The target is a phage tail assembly protein from Pseudomonas, and the binder is a nanobody.

Target sequence: MTQVTGNNETTPLPSWIVLTDSGAIITLKYPVEINTVKVDKVTMRAPCVRDTRAAAAAANGSPEAHELHLFCSLIEAGRDDLDQMKQRDYRRLQEGYFRLVEEDEL

Starting nanobody: EVQLVESGGGLVQPGRSLTLSCAASGFDSIYYVTGWYRQAPGKQRELVAAIVLTFINYADSVKGRFTISRDNAKNSIYLQMNSLRPEDTALYYCAARDLDGGSGRYWGQGTQVTVSS

The two are predicted to dock like this:
């Protein structure tokens, strides 16, 4: 559920994402098995500094590896689980992550 | 220290193309959201395009016309602007934001893009 404060207009969220106090709930178009359970939604935790640094340390300078390590941690999924996800849904994870880390006034 | 220097702005006719460049130093791409922002006269600064890890996001007003890219070997970020319109007229800024919230936000000085016949 998106929190709206004051009288200012807010940028609408896609219908498949709900921001929460601790992260985001992302609805998948194609259900997938995560930890052997078939799900159509994943919960992505808002990353803390430790999450980001741990993924960076595992990535050896690769943004792709960094992202995969981070997403596995944030949605509590295995690498094989993410590898089976349809690209459209993986893009939903990327968009959700972007909104968790970039949504800041400039 | 992080420094961002934009170049490539200028005066162009509507429908034409322009490439903006941003040379970065002290920049580690996996720790930063990098991108382009613009500020038109009398308007607030707005996001144009950003790269986060492998994900690229575009403002709706430029999607399909602008392409952001990153060259890690040159520590450079580019904005290819095609099919330019008068409403794209603005001061364009390169920016970098720390993903982990540590060192904060960095801006270049800006490069002017003017689209006019």
């Amino acid at each position: 559920m998106t929190q709206v404060t004051g009288n200012n207009e807010t940028t609408p969220l896609p219908s498949w994402i709900v921001l929460t106090d601790s992260g985001a709930i992302i609805t998948l178009k194609y259900p997938v098995e995560i930890n052997t359970v078939k799900v159509d939604k994943v919960t992505m935790r808002a990353p803390c500094v430790r999450d980001t640094r741990a993924a960076a340390a595992a990535a050896n300078g690769s943004p792709e590896a960094h992202e995969l390590h981070l997403f596995c941690s944030l949605i509590e999924a295995g690498r094989d689980d993410l590898d089976q996800m349809k690209q459209r849904d993986y893009r939903r994870l990327q968009e959700g992550y972007f909104r968790l880390v970039e949504e800041d006034e400039l | 220290e992080v420094q961002l220097v934009e170049s490539g702005g200028g005066l162009v006719q509507p429908g034409r193309s322009l490439t903006l460049s941003c040379a970065a130093s002290g920049f580690d791409s996996i720790y930063y959201v990098t991108g382009w922002y613009r500020q038109a006269p009398g308007k607030q600064r707005e996001l144009v395009a950003a790269i986060v890890l492998t994900f690229i996001n575009y403002a709706d007003s430029v999607k399909g016309r602008f392409t952001i890219s990153r060259d890690n070997a040159k520590n450079s970020i580019y904005l290819q602007m095609n099919s330019l319109r008068p409403e794209d007229t603005a001061l364009y800024y390169c920016a970098a934001r720390d993903l982990d919230g540590g060192s904060g936000r960095y801006w270049g000085q800006g490069t002017q893009v003017t689209v006019s016949s």

The site is a mostly helical surface where the target's hydrophobic Y97, F98 and V101 lie among charged residues, including R53, E64, E67 and the loop residue E102. The nanobody's CDR2 covers target P63, E67, Y97 and F98, while CDR3 reaches R53, V101 and E102. Numbering is sequential along each chain and follows no antibody scheme.

All structures and binding changes here are computed predictions, not measurements. Each variant is built on and compared with the best design so far, called the template.

R97K, in CDR3, is predicted to enhance affinity. The arginine forms a salt bridge with target E102, whereas the lysine pairs with D104 and hydrogen-bonds to the backbone of V101. The charge is unchanged, so the gain may come from how the shorter side chain places it along this acidic loop. The substitution is kept.

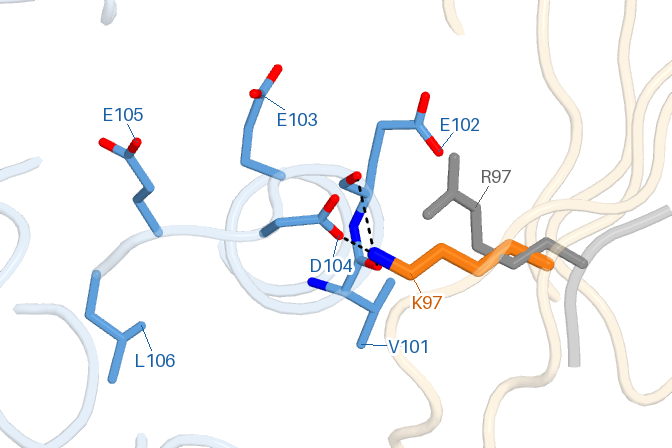
R97K, with the old side chain in gray, the new one in orange and target residues V101 to L106 in blue. Dashes in these pictures mark polar contacts in a single prediction; some don't hold up in repeat predictions, and the text doesn't count them.

Of the template and a variant with V33L in CDR1 and G101T in CDR3, the better predicted binder is the variant. Leucine packs against target F98, V101 and E102, which valine hardly reaches, and threonine grazes target V49 where glycine had no stable partner. Fuller hydrophobic packing is a likely explanation, though neither substitution is tested alone. Both are carried forward.

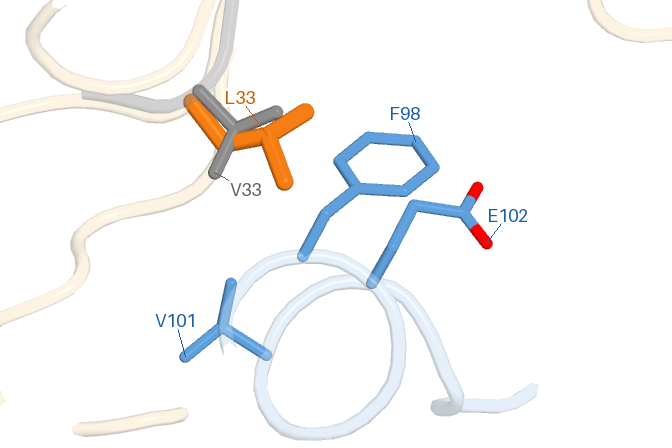
V33L beside target F98, V101 and E102.

With I30F in CDR1 and R105H in CDR3, modelled binding is weaker than in the template. Phenylalanine loses the isoleucine's contact with target G61. Histidine only brushes target E105, giving up the arginine's salt bridges to E102 and D104, and binder Y37 loses its hydrogen bond to E102. A mostly neutral histidine probably suits these acids poorly, but either substitution could be responsible, and both are dropped.

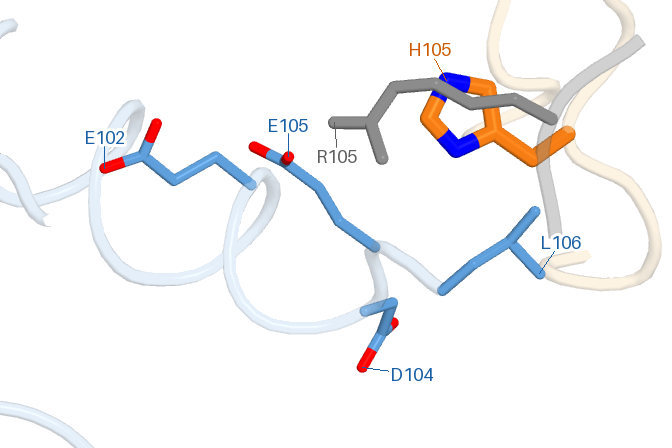
R105H beside target E102, D104, E105 and L106.

Predicted binding under D100F, in CDR3, is improved. The aspartate's salt bridge with target R53 gives way to packing against T52 and A56. Covering these small helical side chains with a ring appears to be worth more than the ion pair, and F100 joins the template.

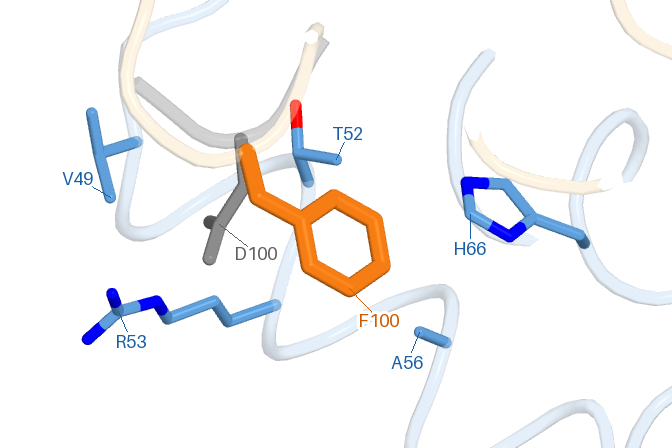
D100F among target V49, T52, R53, A56 and H66.

T54Y, in CDR2, seems to diminish affinity in the model. Threonine hydrogen-bonds to target E67 through both backbone and side chain, and also to Q94. Tyrosine bonds to target E64 instead, and neighboring binder L53 loses touch with H66. The ring may be too large to sit where the threonine does, so T54 stays.

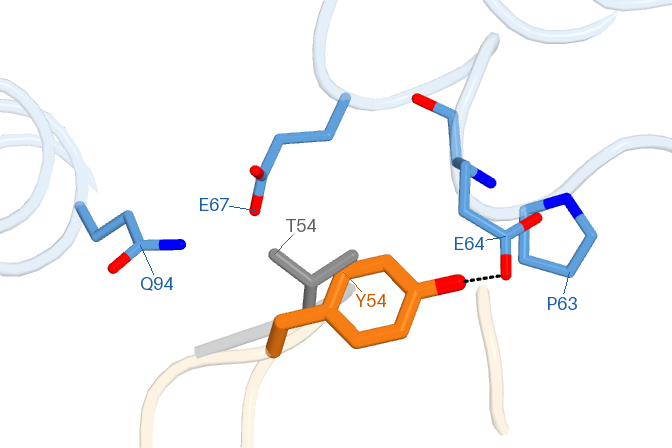
T54Y with target P63, E64, E67 and Q94.

Between the template and the R105P variant, the prediction favors the template. Proline packs against target E105 and L106, and binder L33, Y37 and W107 also meet L106. However, the salt bridges to target E102 and D104 disappear, as does the bond from binder Y37 to E102. The added packing apparently cannot repay these polar losses.

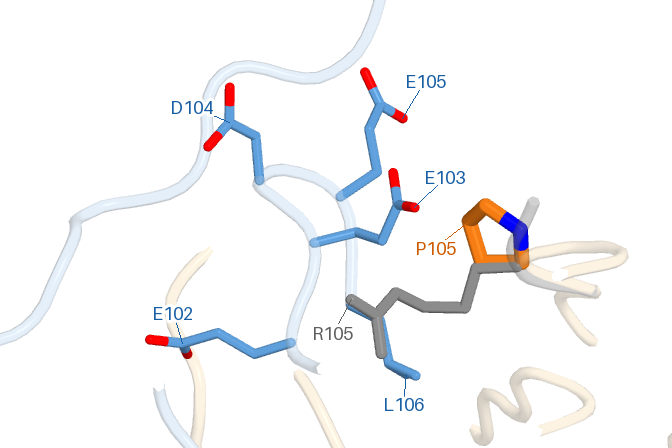
R105P alongside target residues E102 to L106.

In the L33M variant, binding is expected to be weaker than in the template. Methionine still reaches target F98 and E102 but not V101. Binder K97 also loses its bond to V101, while Y37 loses its hydrogen bond and R105 its salt bridge to E102. The branched leucine may hold this stretch of the target in place for its neighbors, and it is retained.

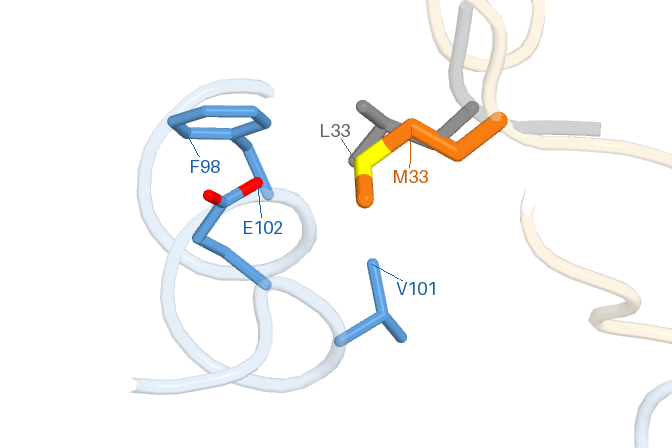
L33M beside target F98, V101 and E102.

Computed binding under R105K is essentially preserved. Lysine keeps the salt bridge to target E102, though not the bridge to D104 or the bond to the E102 backbone. This suggests that a positive charge near E102 is the main requirement here. With no clear gain, the template keeps arginine.

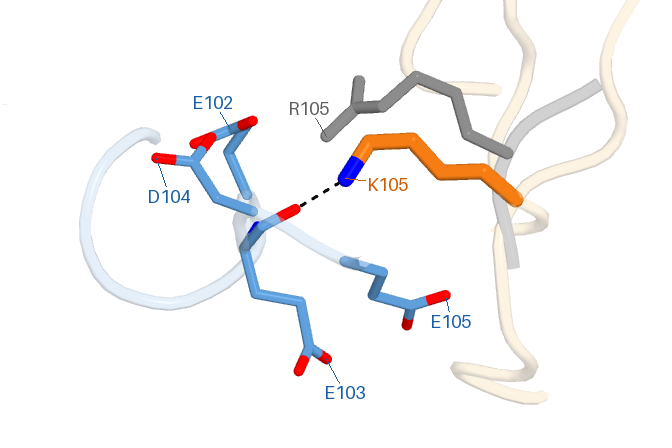
R105K alongside target residues E102 to E105.

I56P, in CDR2, is predicted to raise affinity. Isoleucine only skims target R91, whereas the proline's backbone hydrogen-bonds to it. Binder L53 gains packing against target L70 and F71, and framework R45 against L106, although some contacts go, including the bond from binder T54 to Q94. Proline restricts the backbone and may settle the loop in a better-fitting shape. It enters the template.

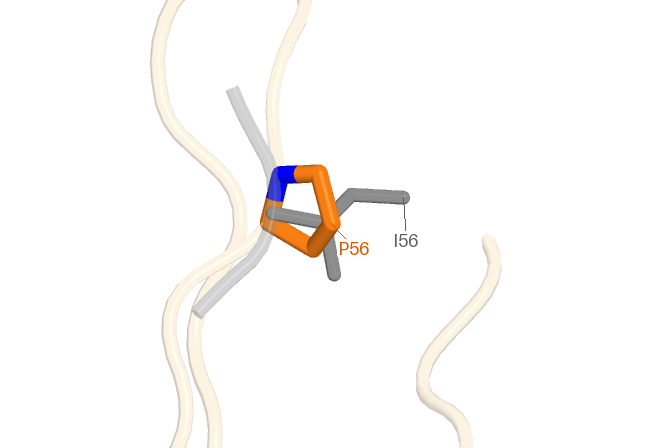
I56P, with no target residue near enough to be drawn.

Of the template and a variant with T54K and N57V in CDR2, the better predicted binder is by far the template. Lysine makes a salt bridge with target E64 but abandons the threonine's hydrogen bonds to E67, while valine rests on target F98 as asparagine did. The resemblance to T54Y points toward the lost E67 bonds, though the valine's share is unknown.

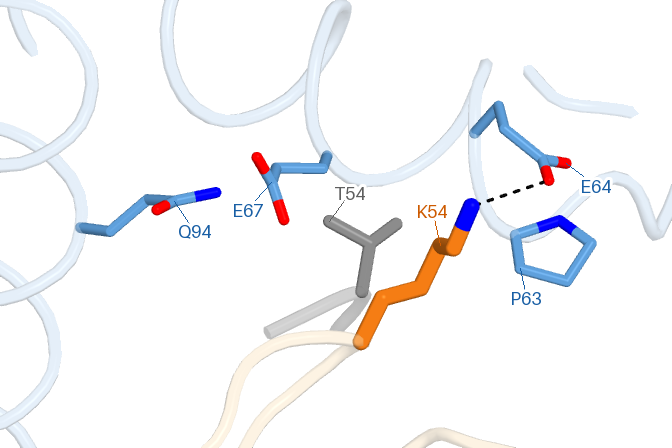
T54K with target P63, E64, E67 and Q94.

In the N57L variant, modelled binding is about as strong as in the template. Leucine keeps target F98 and adds E95 and L106. Meanwhile binder L33 loses V101, and Y37 moves its hydrogen bond from target E102 to D104. Gains and losses seem to cancel, and N57 stays.

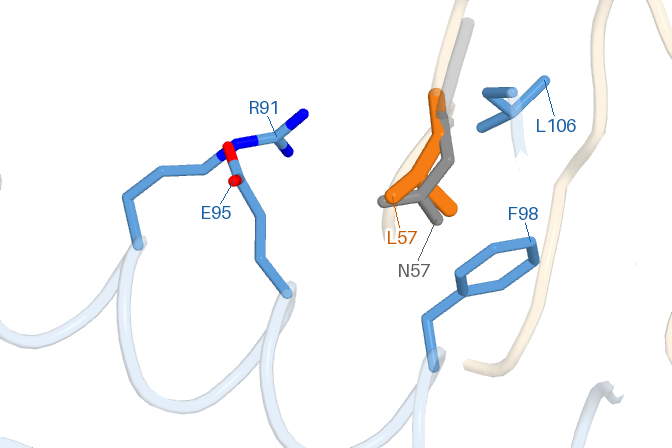
N57L near target R91, E95, F98 and L106.

Predicted binding under F55D, in CDR2, is severely impaired. The phenylalanine lies against target E67 and Q94. Aspartate keeps Q94 and gains a salt bridge to R91 but leaves E67, and binder L53 and L47 come away from target L70 and F98, respectively. An ion pair seems a poor replacement for the ring's broad surface, so F55 remains.

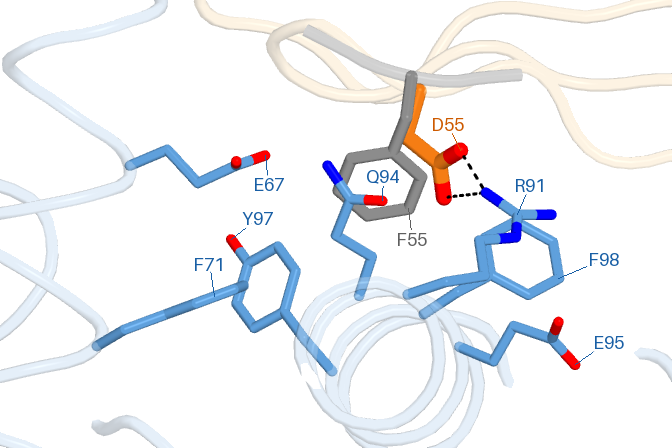
F55D among target residues including E67, F71, R91 and Q94.

N57Y together with R105P is predicted to diminish affinity. Tyrosine lies on target F98 just as asparagine does, while proline gives up the salt bridge to target E102 and the hydrogen bond to the E103 backbone. The result agrees with R105P alone, but this pair cannot show what the tyrosine contributes. Neither is kept.

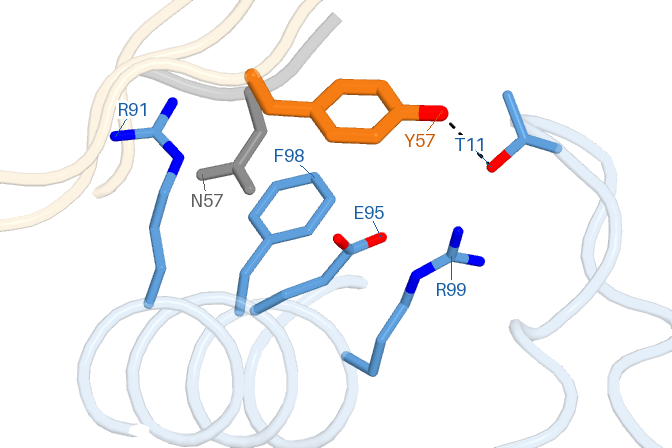
N57Y near target T11, R91, E95, F98 and R99.

Between the template and the A50W variant, the template is expected to bind far better. Both side chains at this CDR2 position touch target F98, but with tryptophan, binder N57 loses F98, L33 loses V101 and Y37 loses its bond to E102. The large ring probably crowds a close-fitting part of the interface.

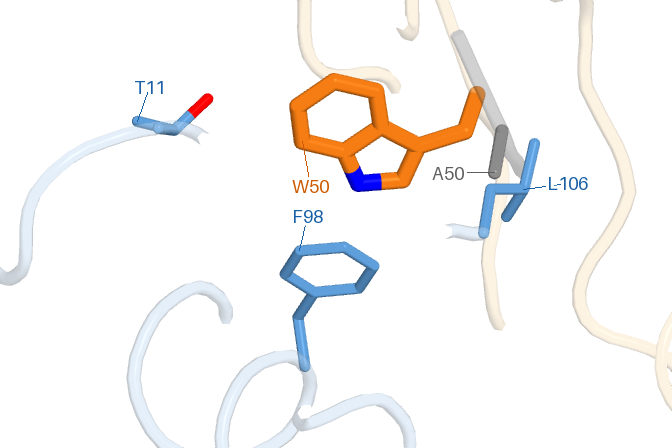
A50W beside target T11, F98 and L106.

With V52I in CDR2 and F100L in CDR3, computed binding is much weaker than in the template. Isoleucine adds target V101 to the valine's contact with Y97, and leucine keeps target R53 while trading A56 for T52. Elsewhere, binder L33 loses V101 and L53 loses L70. These modest substitutions may upset the surrounding fit, but their effects cannot be separated, and both are set aside.

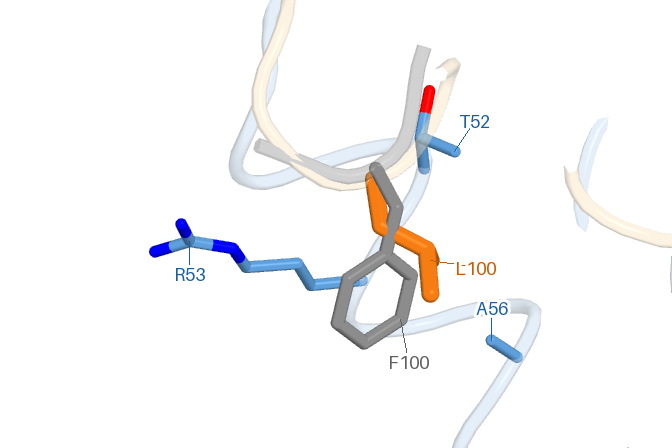
F100L beside target T52, R53 and A56.

Modelled binding under F55M is greatly impaired. Methionine holds target Q94 but not E67, and binder L53 loses both L70 and F71. Since an acid and a flexible hydrophobic chain both fall well short, the position probably depends on the shape of the aromatic ring. The template is unchanged.

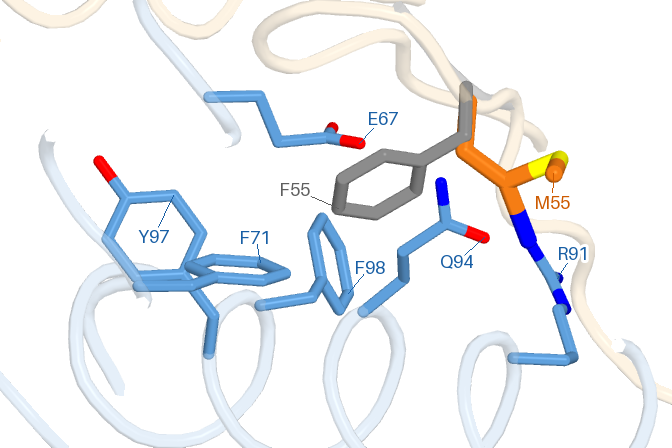
F55M among target residues including E67, F71, Q94 and Y97.

N57Y on its own is predicted to lower affinity. Contact with target F98 persists, but binder F55 shifts from target E67 to R91, and L53 parts from L70 and F71. Leucine is tolerated here, so the bulkier tyrosine may be displacing the rest of CDR2. Asparagine is retained.

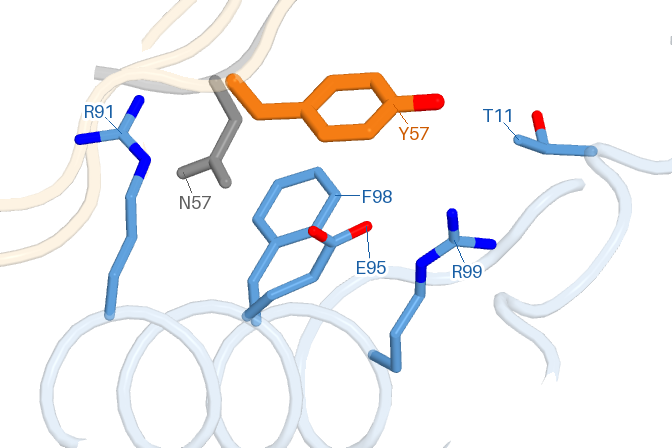
N57Y with target T11, R91, E95, F98 and R99.

Of the template and the R105Y variant, the better predicted binder is the template. Tyrosine packs against target E102 and D104 and hydrogen-bonds to the E102 backbone, but it cannot replace the salt bridge, and binder Y37 loses its bond to E102. A need for positive charge would fit every residue tried at this position.

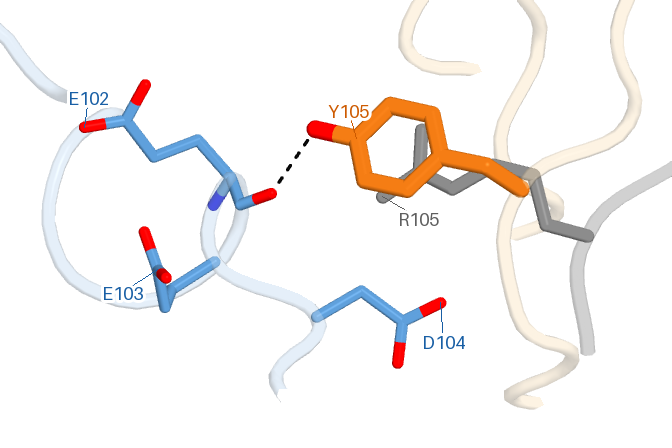
R105Y beside target E102, E103 and D104.

The best design of the series carries V33L, I56P, R97K, D100F and G101T. It is predicted to bind far better than the starting nanobody, and its interface is modelled with confidence.

Final nanobody: EVQLVESGGGLVQPGRSLTLSCAASGFDSIYYLTGWYRQAPGKQRELVAAIVLTFPNYADSVKGRFTISRDNAKNSIYLQMNSLRPEDTALYYCAAKDLFTGSGRYWGQGTQVTVSS

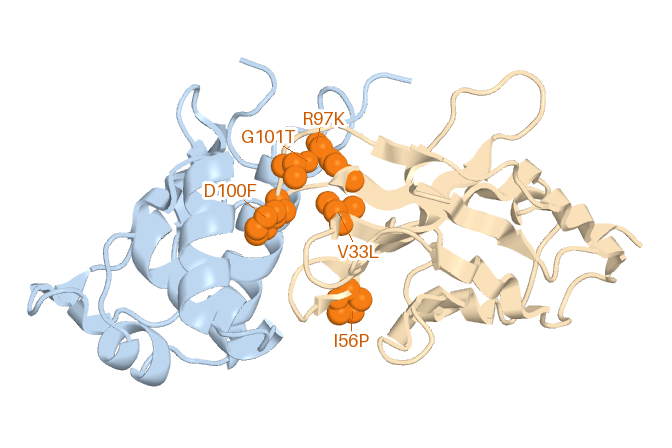
The final complex, with the target in pale blue, the binder in pale orange and the side chains that differ from the start as orange spheres.

The predictions favor a binder whose CDR2 fits closely against the target's helices. Binder L53 supplies hydrophobic packing on target L70, F71 and Y97, the small, polar T54 bonds to E67, and the aromatic F55 spans E67 and Q94. Proline at binder position 56 appears to support this arrangement. Around target F98 and V101, the preferred binder residues are a small alanine at 50, asparagine or leucine at 57, and leucine over methionine at 33.

In CDR3, the predictions favor phenylalanine over aspartate at 100, against target R53 and A56. They also favor positive charges facing the target's acidic loop, with lysine at 97 and arginine or lysine at 105. The changes to avoid are large rings at binder positions 50, 54 and 57, loss of the ring at 55, and an uncharged residue at 105. A new salt bridge is no reason in itself to accept a substitution, especially when it costs CDR2 its hold on target E67.